# Editing a minibinder against an archaeal purine NTP pyrophosphatase

The target is the non-canonical purine NTP pyrophosphatase of Candidatus Woesearchaeota archaeon.

Target sequence: MNINFVTGNRHKVDEAKIALKGSNVHIQILEADKREPDEWKLEEVATKNAKRIADETGKVVMIEDTGIYFEAFDDFPGSKPKRYFDSLGYAGLLAKFKFGQEDEVKSKKAHFKTVIGLCEPGEEPILFTGELQGTITNEIKGMDADVLPYERIFVCEDGRYLFEYPREEKNLISHRGKAFRKLKEFLDSK

Starting binder: MKKSKKIKFYEWLLEELYERFKKKLKDFFKNGGDDDDAEFLEEELKAFKAAVKFYKELLKKARKK

Predicted structure:
């Protein structure tokens, strides 16, 4: 089966090839425009783009996307983590929680979510999801690490920051690792 | 955290906040933003103002002693 990964990032394709190694699939880049209206949730971005592009191209299409959800703020920033980090930075995010103030926000609960939308032409899309629960902290760590910025303030259940995990261990517990394992199980079952 | 280290940390965060917002304004005017971009910029301005007020209050308290 040829799976067309809609991404402009060849590193994501290489990572998908590693995650799906041993499955009877070939992953290749498909250059296409994704629609990401502000009102769409992560699942809508994944399924609606996968279905539209699969039906338009006659190809099997995969969409992968990741969000972060803060319990205290109605799951803000949701499907737009990069957009809001580019705007707010650590300063804005920490201020939003009011760390160190009398009215400091009580819930620091957060979770990452990755969705993978897979769609064959003429079919309905299939979602594969993975989540990672944790908490937001006011201590920024790992500035020297080449990681996503939220990982420097996200503490997992075992007390480690997400950036602290070695790659192999991170793949086992992370939202991305969980989502790709579900996709692999589906592909291997066919 | 020591008083002087805490003050430097808040000053660093406040500086980062200003630099990020200045970059957003520059990008908005360079790219000729539309109505959706303007609406998002208004939300960012609200968040920016609130964060600035927050750090100025933290700095005032930290410097008082």
């Amino acid at each position: 089966m040829n799976i067309n990964f809609v991404t402009g990032n060849r590193h994501k394709v290489d990572e998908a090839k590693i995650a799906l190694k041993g499955s009877n699939v070939h992953i290749q880049i498909l250059e296409a425009d994704k629609r990401e209206p502000d009102e769409w949730k992560l699942e809508e971005v994944a399924t609606k783009n996968a279905k539209r592009i699969a039906d338009e191209t006659g190809k099997v299409v995969m969409i992968e996307d990741t969000g972060i959800y803060f319990e205290a703020f109605d799951d803000f920033p949701g499907s737009k983590p990069k957009r809001y980090f580019d705007s707010l930075g650590y300063a804005g995010l920490l201020a939003k929680f009011k760390f160190g103030q009398e009215d400091e926000v009580k819930s620091k609960k957060a979770h990452f979510k990755t969705v993978i939308g897979l769609c064959e032409p003429g079919e309905e899309p299939i979602l594969f999801t993975g989540e990672l629960q944790g908490t937001i902290t006011n201590e920024i760590k790992g500035m020297d690490a080449d990681v996503l910025p939220y990982e420097r303030i996200f503490v997992c259940e075992d007390g480690r920051y997400l950036f602290e995990y070695p790659r192999e261990e991170k793949n086992l517990i992370s939202h991305r690792g969980k989502a790709f394992r579900k996709l692999k199980e589906f592909l291997d079952s066919k | 955290m020591k008083k002087s280290k805490k003050i430097k940390f808040y000053e660093w965060l406040l500086e980062e906040l200003y630099e990020r917002f200045k970059k957003k304004l520059k990008d908005f005017f360079k790219n000729g933003g539309d109505d959706d971009d303007a609406e998002f910029l208004e939300e960012e301005l609200k968040a920016f103002k609130a964060a600035v007020k927050f750090y100025k209050e933290l700095l005032k308290k930290a410097r008082k002693k």

Every structure and effect described here comes from computation, not measurement.

## Design 1

The edit is F to W at position 40, in the binder's second helix. As far as predicted binding goes, it is neutral. F40 rests against the target's R83, and W40 does the same. Either ring offers a flat face to the arginine side chain, and the larger one finds no extra partner. The starting design remains the incumbent, the best so far.

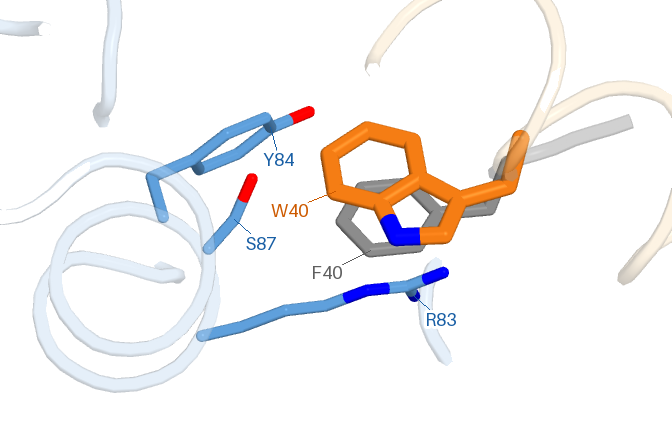
F to W at position 40 beside target R83, Y84 and S87, with the old side chain in gray, the new one in orange and target residues in blue. These views use one predicted model apiece and draw its polar contacts as dashes; some don't hold up in repeat predictions, and the text doesn't count them.

## Design 2

Three edits fall in the second helix: A to N at position 47, F to R at position 54 and E to D at position 57. Their predicted effect is a large drop relative to the incumbent. Before the edits, A47 grazes target L88, E57 grazes target Q101, and F54 lies against target A95, K98 and Q101. Afterward the binder cannot be placed with confidence. F54 has the most contacts to lose, but this design cannot separate the edits, and all are dropped.

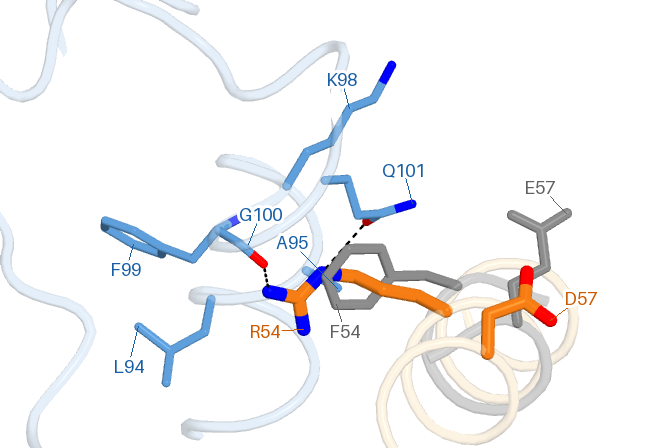
F to R at position 54 and E to D at position 57, near target A95, K98 and Q101.

## Design 3

With F to R at position 54 alone, the binder is predicted to underperform the incumbent by a wide margin. Again there is no reliable docked structure, so this edit is enough to account for the previous result. A phenyl ring can cover target A95 and the hydrocarbon portions of K98 and Q101. Arginine probably covers them poorly, and it brings a positive charge near K98. F54 stays.

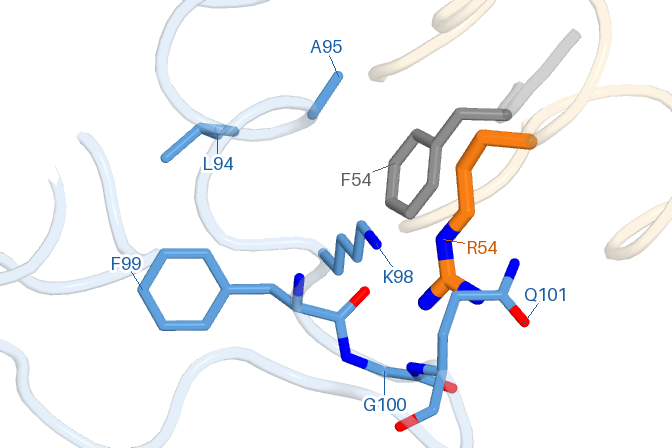
F to R at position 54, laid onto the earlier design's pose, near target A95, K98 and Q101.

## Design 4

The first helix takes F to M at position 9, L to V at position 13 and K to Y at position 24. In this model, the binder appears no better or worse at binding. M9 keeps F9's contact with target I140 and adds E139. The shorter V13 holds target A91 but loses Y90, and Y24 gives up K24's contact with target S87.

Elsewhere, binder M1, W12 and R20 gain contacts with target E139, Y90 and D86, respectively, while binder F54 and Y55 lose some of theirs. The gains and losses may simply cancel. The incumbent stands.

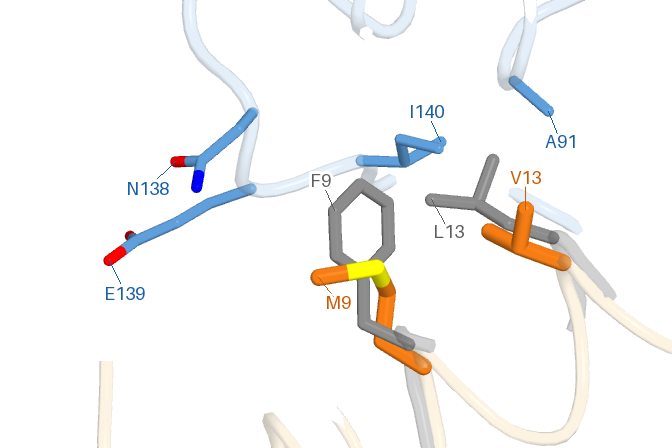
F to M at position 9 and L to V at position 13, with the old binder laid onto the new pose, near target A91, E139 and I140.

## Design 5

The edits are R to N at position 20, L to Y at position 58 and K to R at position 61. For predicted binding, the combination is strongly detrimental. In the incumbent, R20 reaches from the first helix to target F85 and G89 and hydrogen-bonds to the F85 backbone. In the second helix, L58 touches target Q101 and K61 hydrogen-bonds to it.

The variant yields no trustworthy pose. Asparagine may be too short at position 20, or the bulkier pair may fit badly around Q101. No edit can be singled out, and none is kept.

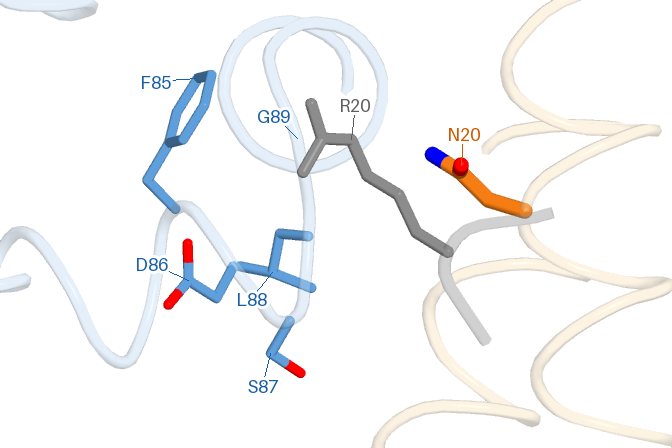
R to N at position 20, beside target F85 through G89.

## Design 6

The edit is A to E at position 47, and predicted engagement of the target improves. Alanine only brushes target L88, whereas glutamate makes full contact with it. Although charged at its tip, glutamate has two methylene groups that can lie against a leucine, so added reach is a plausible explanation. This design becomes the incumbent.

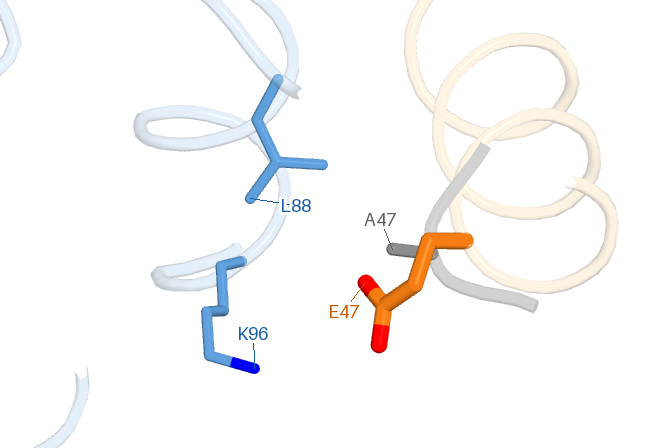
A to E at position 47, with target L88 and K96.

## Design 7

With R to K at position 20 and E to T at position 44, the binder is predicted to outperform the incumbent. K20 loses arginine's hydrogen bonds to the backbone of target F85 and D86 and lies along S87, L88 and G89. In the second helix, T44 trades glutamate's hydrogen bond to target S87 for contact with L88, which suits threonine's methyl group. Binder E16 also settles against target G89 and Y90, hydrogen-bonding to the Y90 backbone.

Better nonpolar contact may outweigh the lost hydrogen bonds, though this design cannot divide the credit. Both edits carry forward.

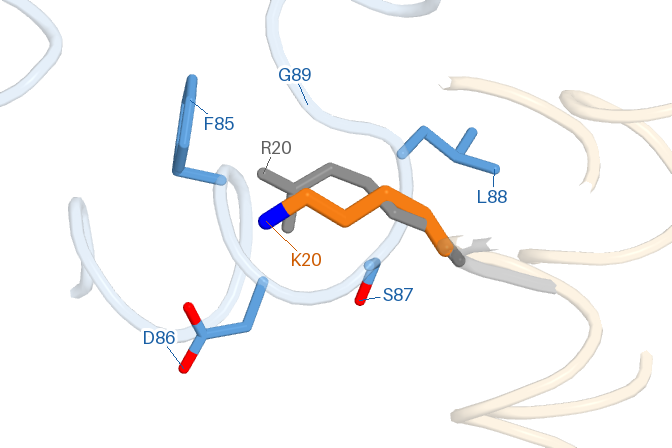
R to K at position 20, beside target F85 through G89.

## Design 8

In this model, F to Y at position 54 appears to leave binding about where it was. The incumbent's F54 touches target A95, K98, F99 and Q101. Tyrosine keeps all of these, and its hydroxyl allows a hydrogen bond to the F99 backbone. That bond brings no clear benefit, perhaps because it only replaces one with water. F54 is retained.

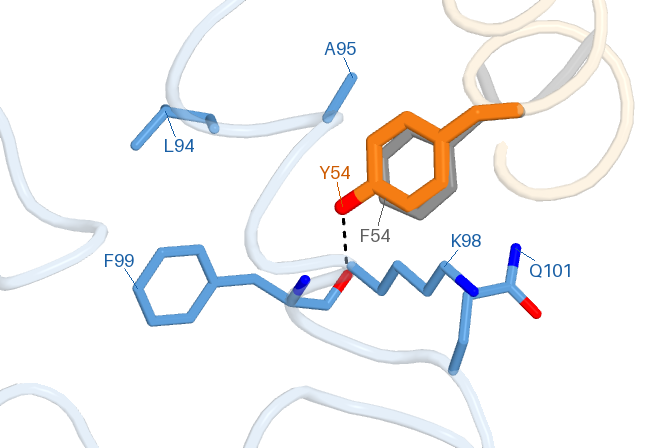
F to Y at position 54, among target A95, K98, F99 and Q101.

## Design 9

The edit is F to L at position 54. As far as predicted binding goes, it is highly detrimental. The ring's contacts with target A95, K98, F99 and Q101 give way to a complex too uncertain to interpret. Leucine is hydrophobic, but it is smaller and branched. Taken with the arginine and tyrosine results, this suggests that the site needs a broad, flat aromatic ring. The incumbent is unchanged.

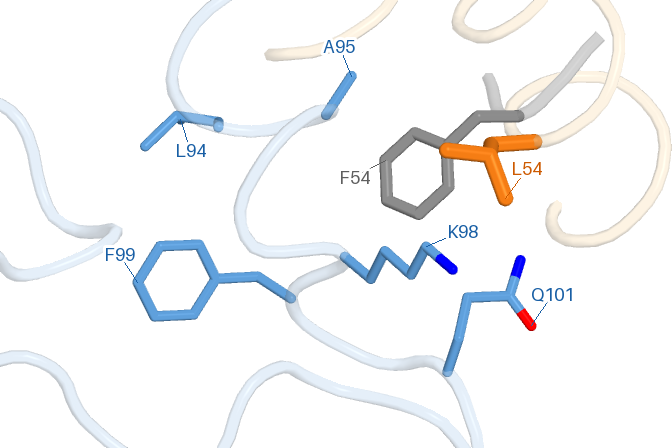
F to L at position 54, laid onto the earlier design's pose, near target A95, K98, F99 and Q101.

## Design 10

The edits are F to Y at position 40 and Y to F at position 55, and predicted engagement is comparable to the incumbent's. Y40 rests on target R83, as phenylalanine and tryptophan do. Without a hydroxyl, F55 loses the hydrogen bonds to the backbone of target A91 and A95, along with the A95 contact, but its ring stays on A91.

Nearby, target L94 exchanges binder L13 for F54 as a partner, and binder K20 picks up target F85. The hydroxyl at position 55 seems dispensable in this combination. Neither edit is adopted.

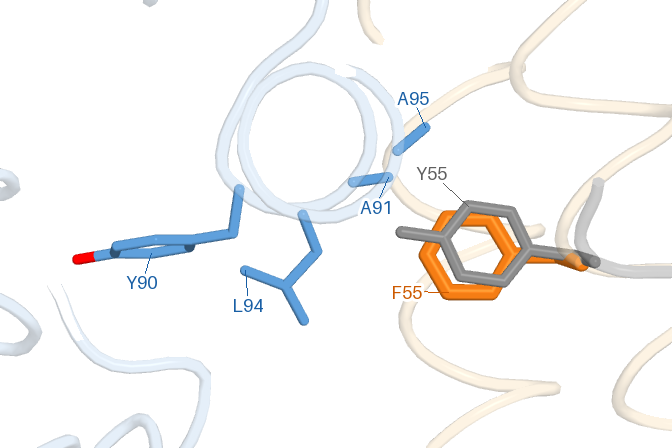
Y to F at position 55, near target Y90, A91, L94 and A95.

## Design 11

With E to I at position 16, L to I at position 17 and F to T at position 54, the binder is predicted to fall far below the incumbent. E16 touches target G89 and Y90 and hydrogen-bonds to the backbone of Y90 and A91. Isoleucine's side chain cannot form those bonds, and I16 makes no consistent contact. I17 preserves leucine's contacts with target L88 and A91.

The small T54 reaches only target Q101, and binder L58 gains a contact with target G100. Losing the ring fits the earlier results at position 54, but the other edits may contribute. All are discarded.

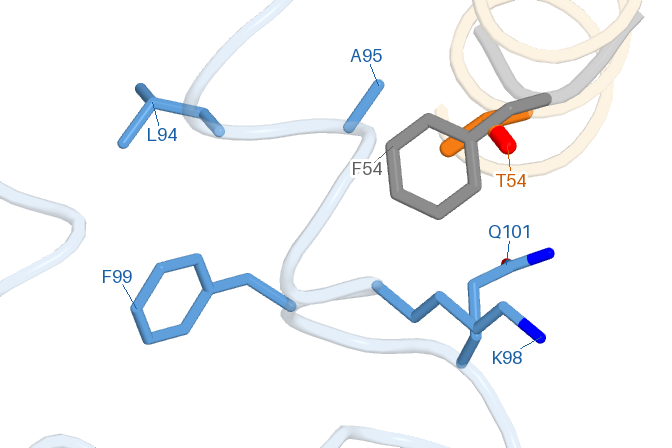
F to T at position 54, near target A95, K98, F99 and Q101.

## Design 12

In this model, D to P at position 37 appears to leave the binder much worse at binding. Neither residue has a persistent target contact, so direct interactions do not explain the result. However, binder F40 loses target R83, and binder L17 and T44 both lose target L88. Proline restricts the backbone and lacks an amide hydrogen, so it may shift the early part of the second helix. D37 stays.

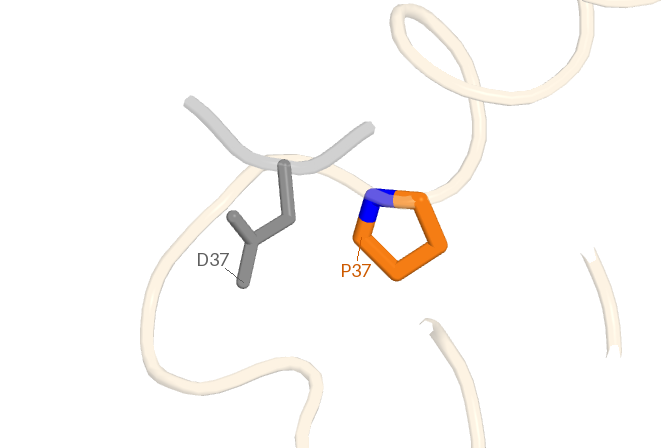
D to P at position 37, with the old binder laid onto the new pose and no target residue close enough to draw.

## Design 13

The first helix takes L to N at position 13, E to N at position 16 and K to Q at position 20. For predicted binding, the set is severely detrimental. In the incumbent, L13 covers target Y90, A91 and L94, E16 bonds to the target backbone at Y90 and A91, and K20 runs along target S87 to G89.

The variant has no dependable placement. A polar asparagine probably suits L13's hydrophobic patch poorly, and the other two edits remove charge and shorten reach. Their separate effects are unknown, and the incumbent holds.

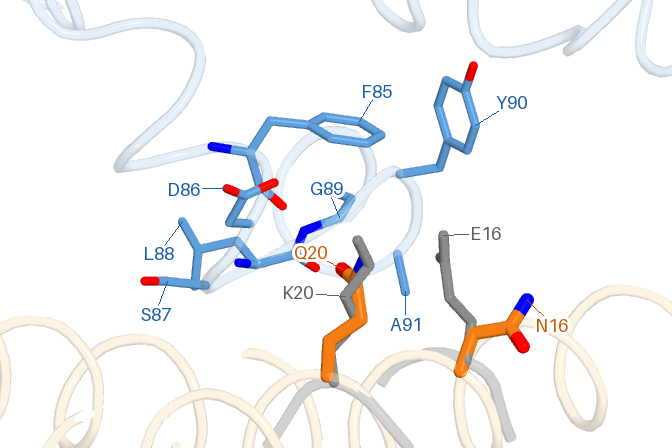
K to Q at position 20 and E to N at position 16, along target F85 through A91.

## Design 14

The edit is K to R at position 20, restoring the original residue. Its predicted effect on engagement is negligible. R20 keeps lysine's contacts with target S87, L88 and G89, and it adds contact with F85 and a hydrogen bond to that residue's backbone. Meanwhile, binder E16 loses its contacts with target G89 and Y90, including the Y90 hydrogen bond.

Either long, basic residue appears to serve here. That suggests T44 supplied more of the gain in design 7. K20 remains.

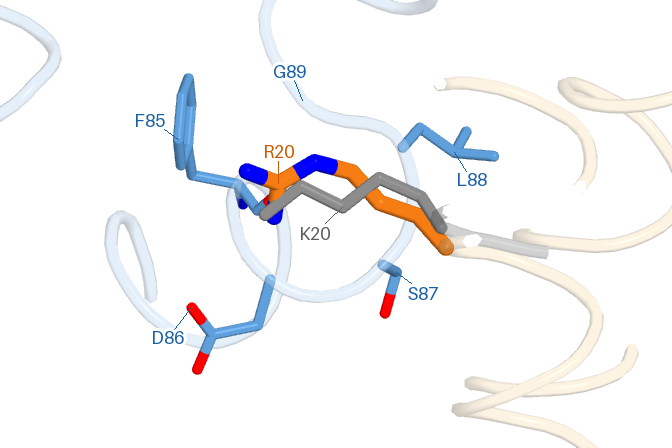
K to R at position 20, beside target F85 through G89.

## Design 15

With D to E at position 36, A to K at position 38 and E to L at position 43, the binder is predicted to outperform the incumbent. None of the old residues, all in the second helix, has a stable target contact. The longer E36 reaches target P37 and D38 in a loop and hydrogen-bonds to the D38 backbone, despite the nearby negative charges of target D38 and E39. Binder K38 stays clear of the target, and L43 just grazes target F76.

Elsewhere, binder E47 gains a hydrogen bond to target Y84, T44 adds target S87, and K20 exchanges target L88 for F85. A wider footprint may explain the gain, but no edit is isolated. All three enter the new incumbent.

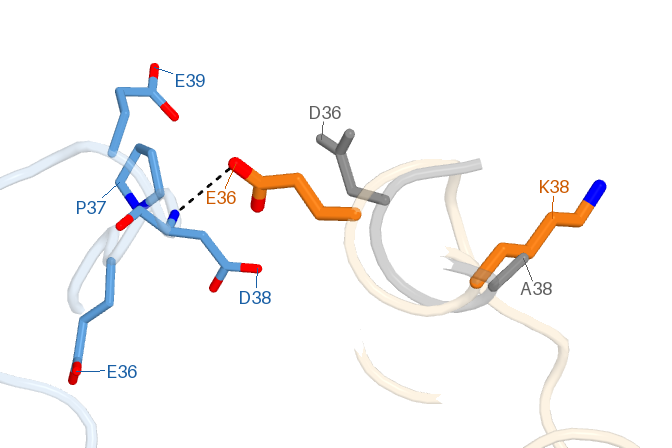
D to E at position 36 and A to K at position 38, with the old binder laid onto the new pose, near target P37, D38 and E39.

## Design 16

The edit is D to P at position 37, now on the new incumbent. In this model, it appears to leave the binder worse at binding, though the drop is smaller than in design 12. Here binder D37 forms a salt bridge with target R83, whereas proline only skims R83 and target D38. Binder E36 loses its hydrogen bond to the D38 backbone, and new contacts from binder K20 and F54 to target L88 and F99, respectively, do not compensate.

The lost salt bridge probably matters, but proline is also harmful where that bridge is absent, so a backbone effect is likely too. D37 is kept.

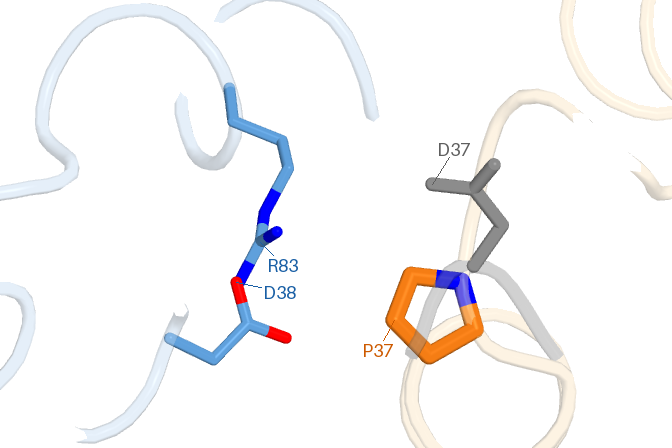
D to P at position 37, with target D38 and R83.

## The final design

The best overall is design 15, which is predicted to bind far better than the start and has a confidently modelled interface. It carries R to K at position 20, D to E at position 36, A to K at position 38, E to L at position 43, E to T at position 44 and A to E at position 47.

Final binder: MKKSKKIKFYEWLLEELYEKFKKKLKDFFKNGGDDEDKEFLELTLKEFKAAVKFYKELLKKARKK

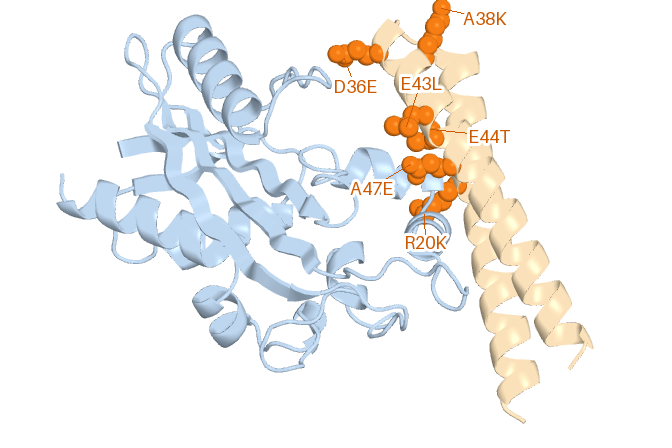
The whole final complex, with the target in pale blue, the binder in pale orange and side chains that differ from the start as orange spheres.

## What this target wants from a binder

The predictions favor an aromatic ring at binder position 54, against target A95, K98 and Q101. Phenylalanine and tyrosine both serve. They also favor nonpolar cover for target L88, Y90, A91 and L94, supplied by binder L13, L17, F21, T44, F48 and Y55, although F21 and F48 are never varied. Glutamate is preferred over alanine at position 47, where in the final model it touches target L88, hydrogen-bonds to Y84 and forms a salt bridge with K96.

Toward the edges, the favored designs have lysine or arginine at position 20, any of the three aromatics tried at position 40, and aspartate at position 37 near target R83. E16 and E36 reach the target backbone, but neither is tested alone.

The predictions argue against arginine or leucine at position 54 and proline at position 37. Threonine at position 54 and short polar residues at positions 13, 16 and 20 are also suspect, though they appear only alongside other edits. An extra hydrogen bond is not enough by itself to raise predicted binding, so preserve the aromatic and nonpolar contacts first.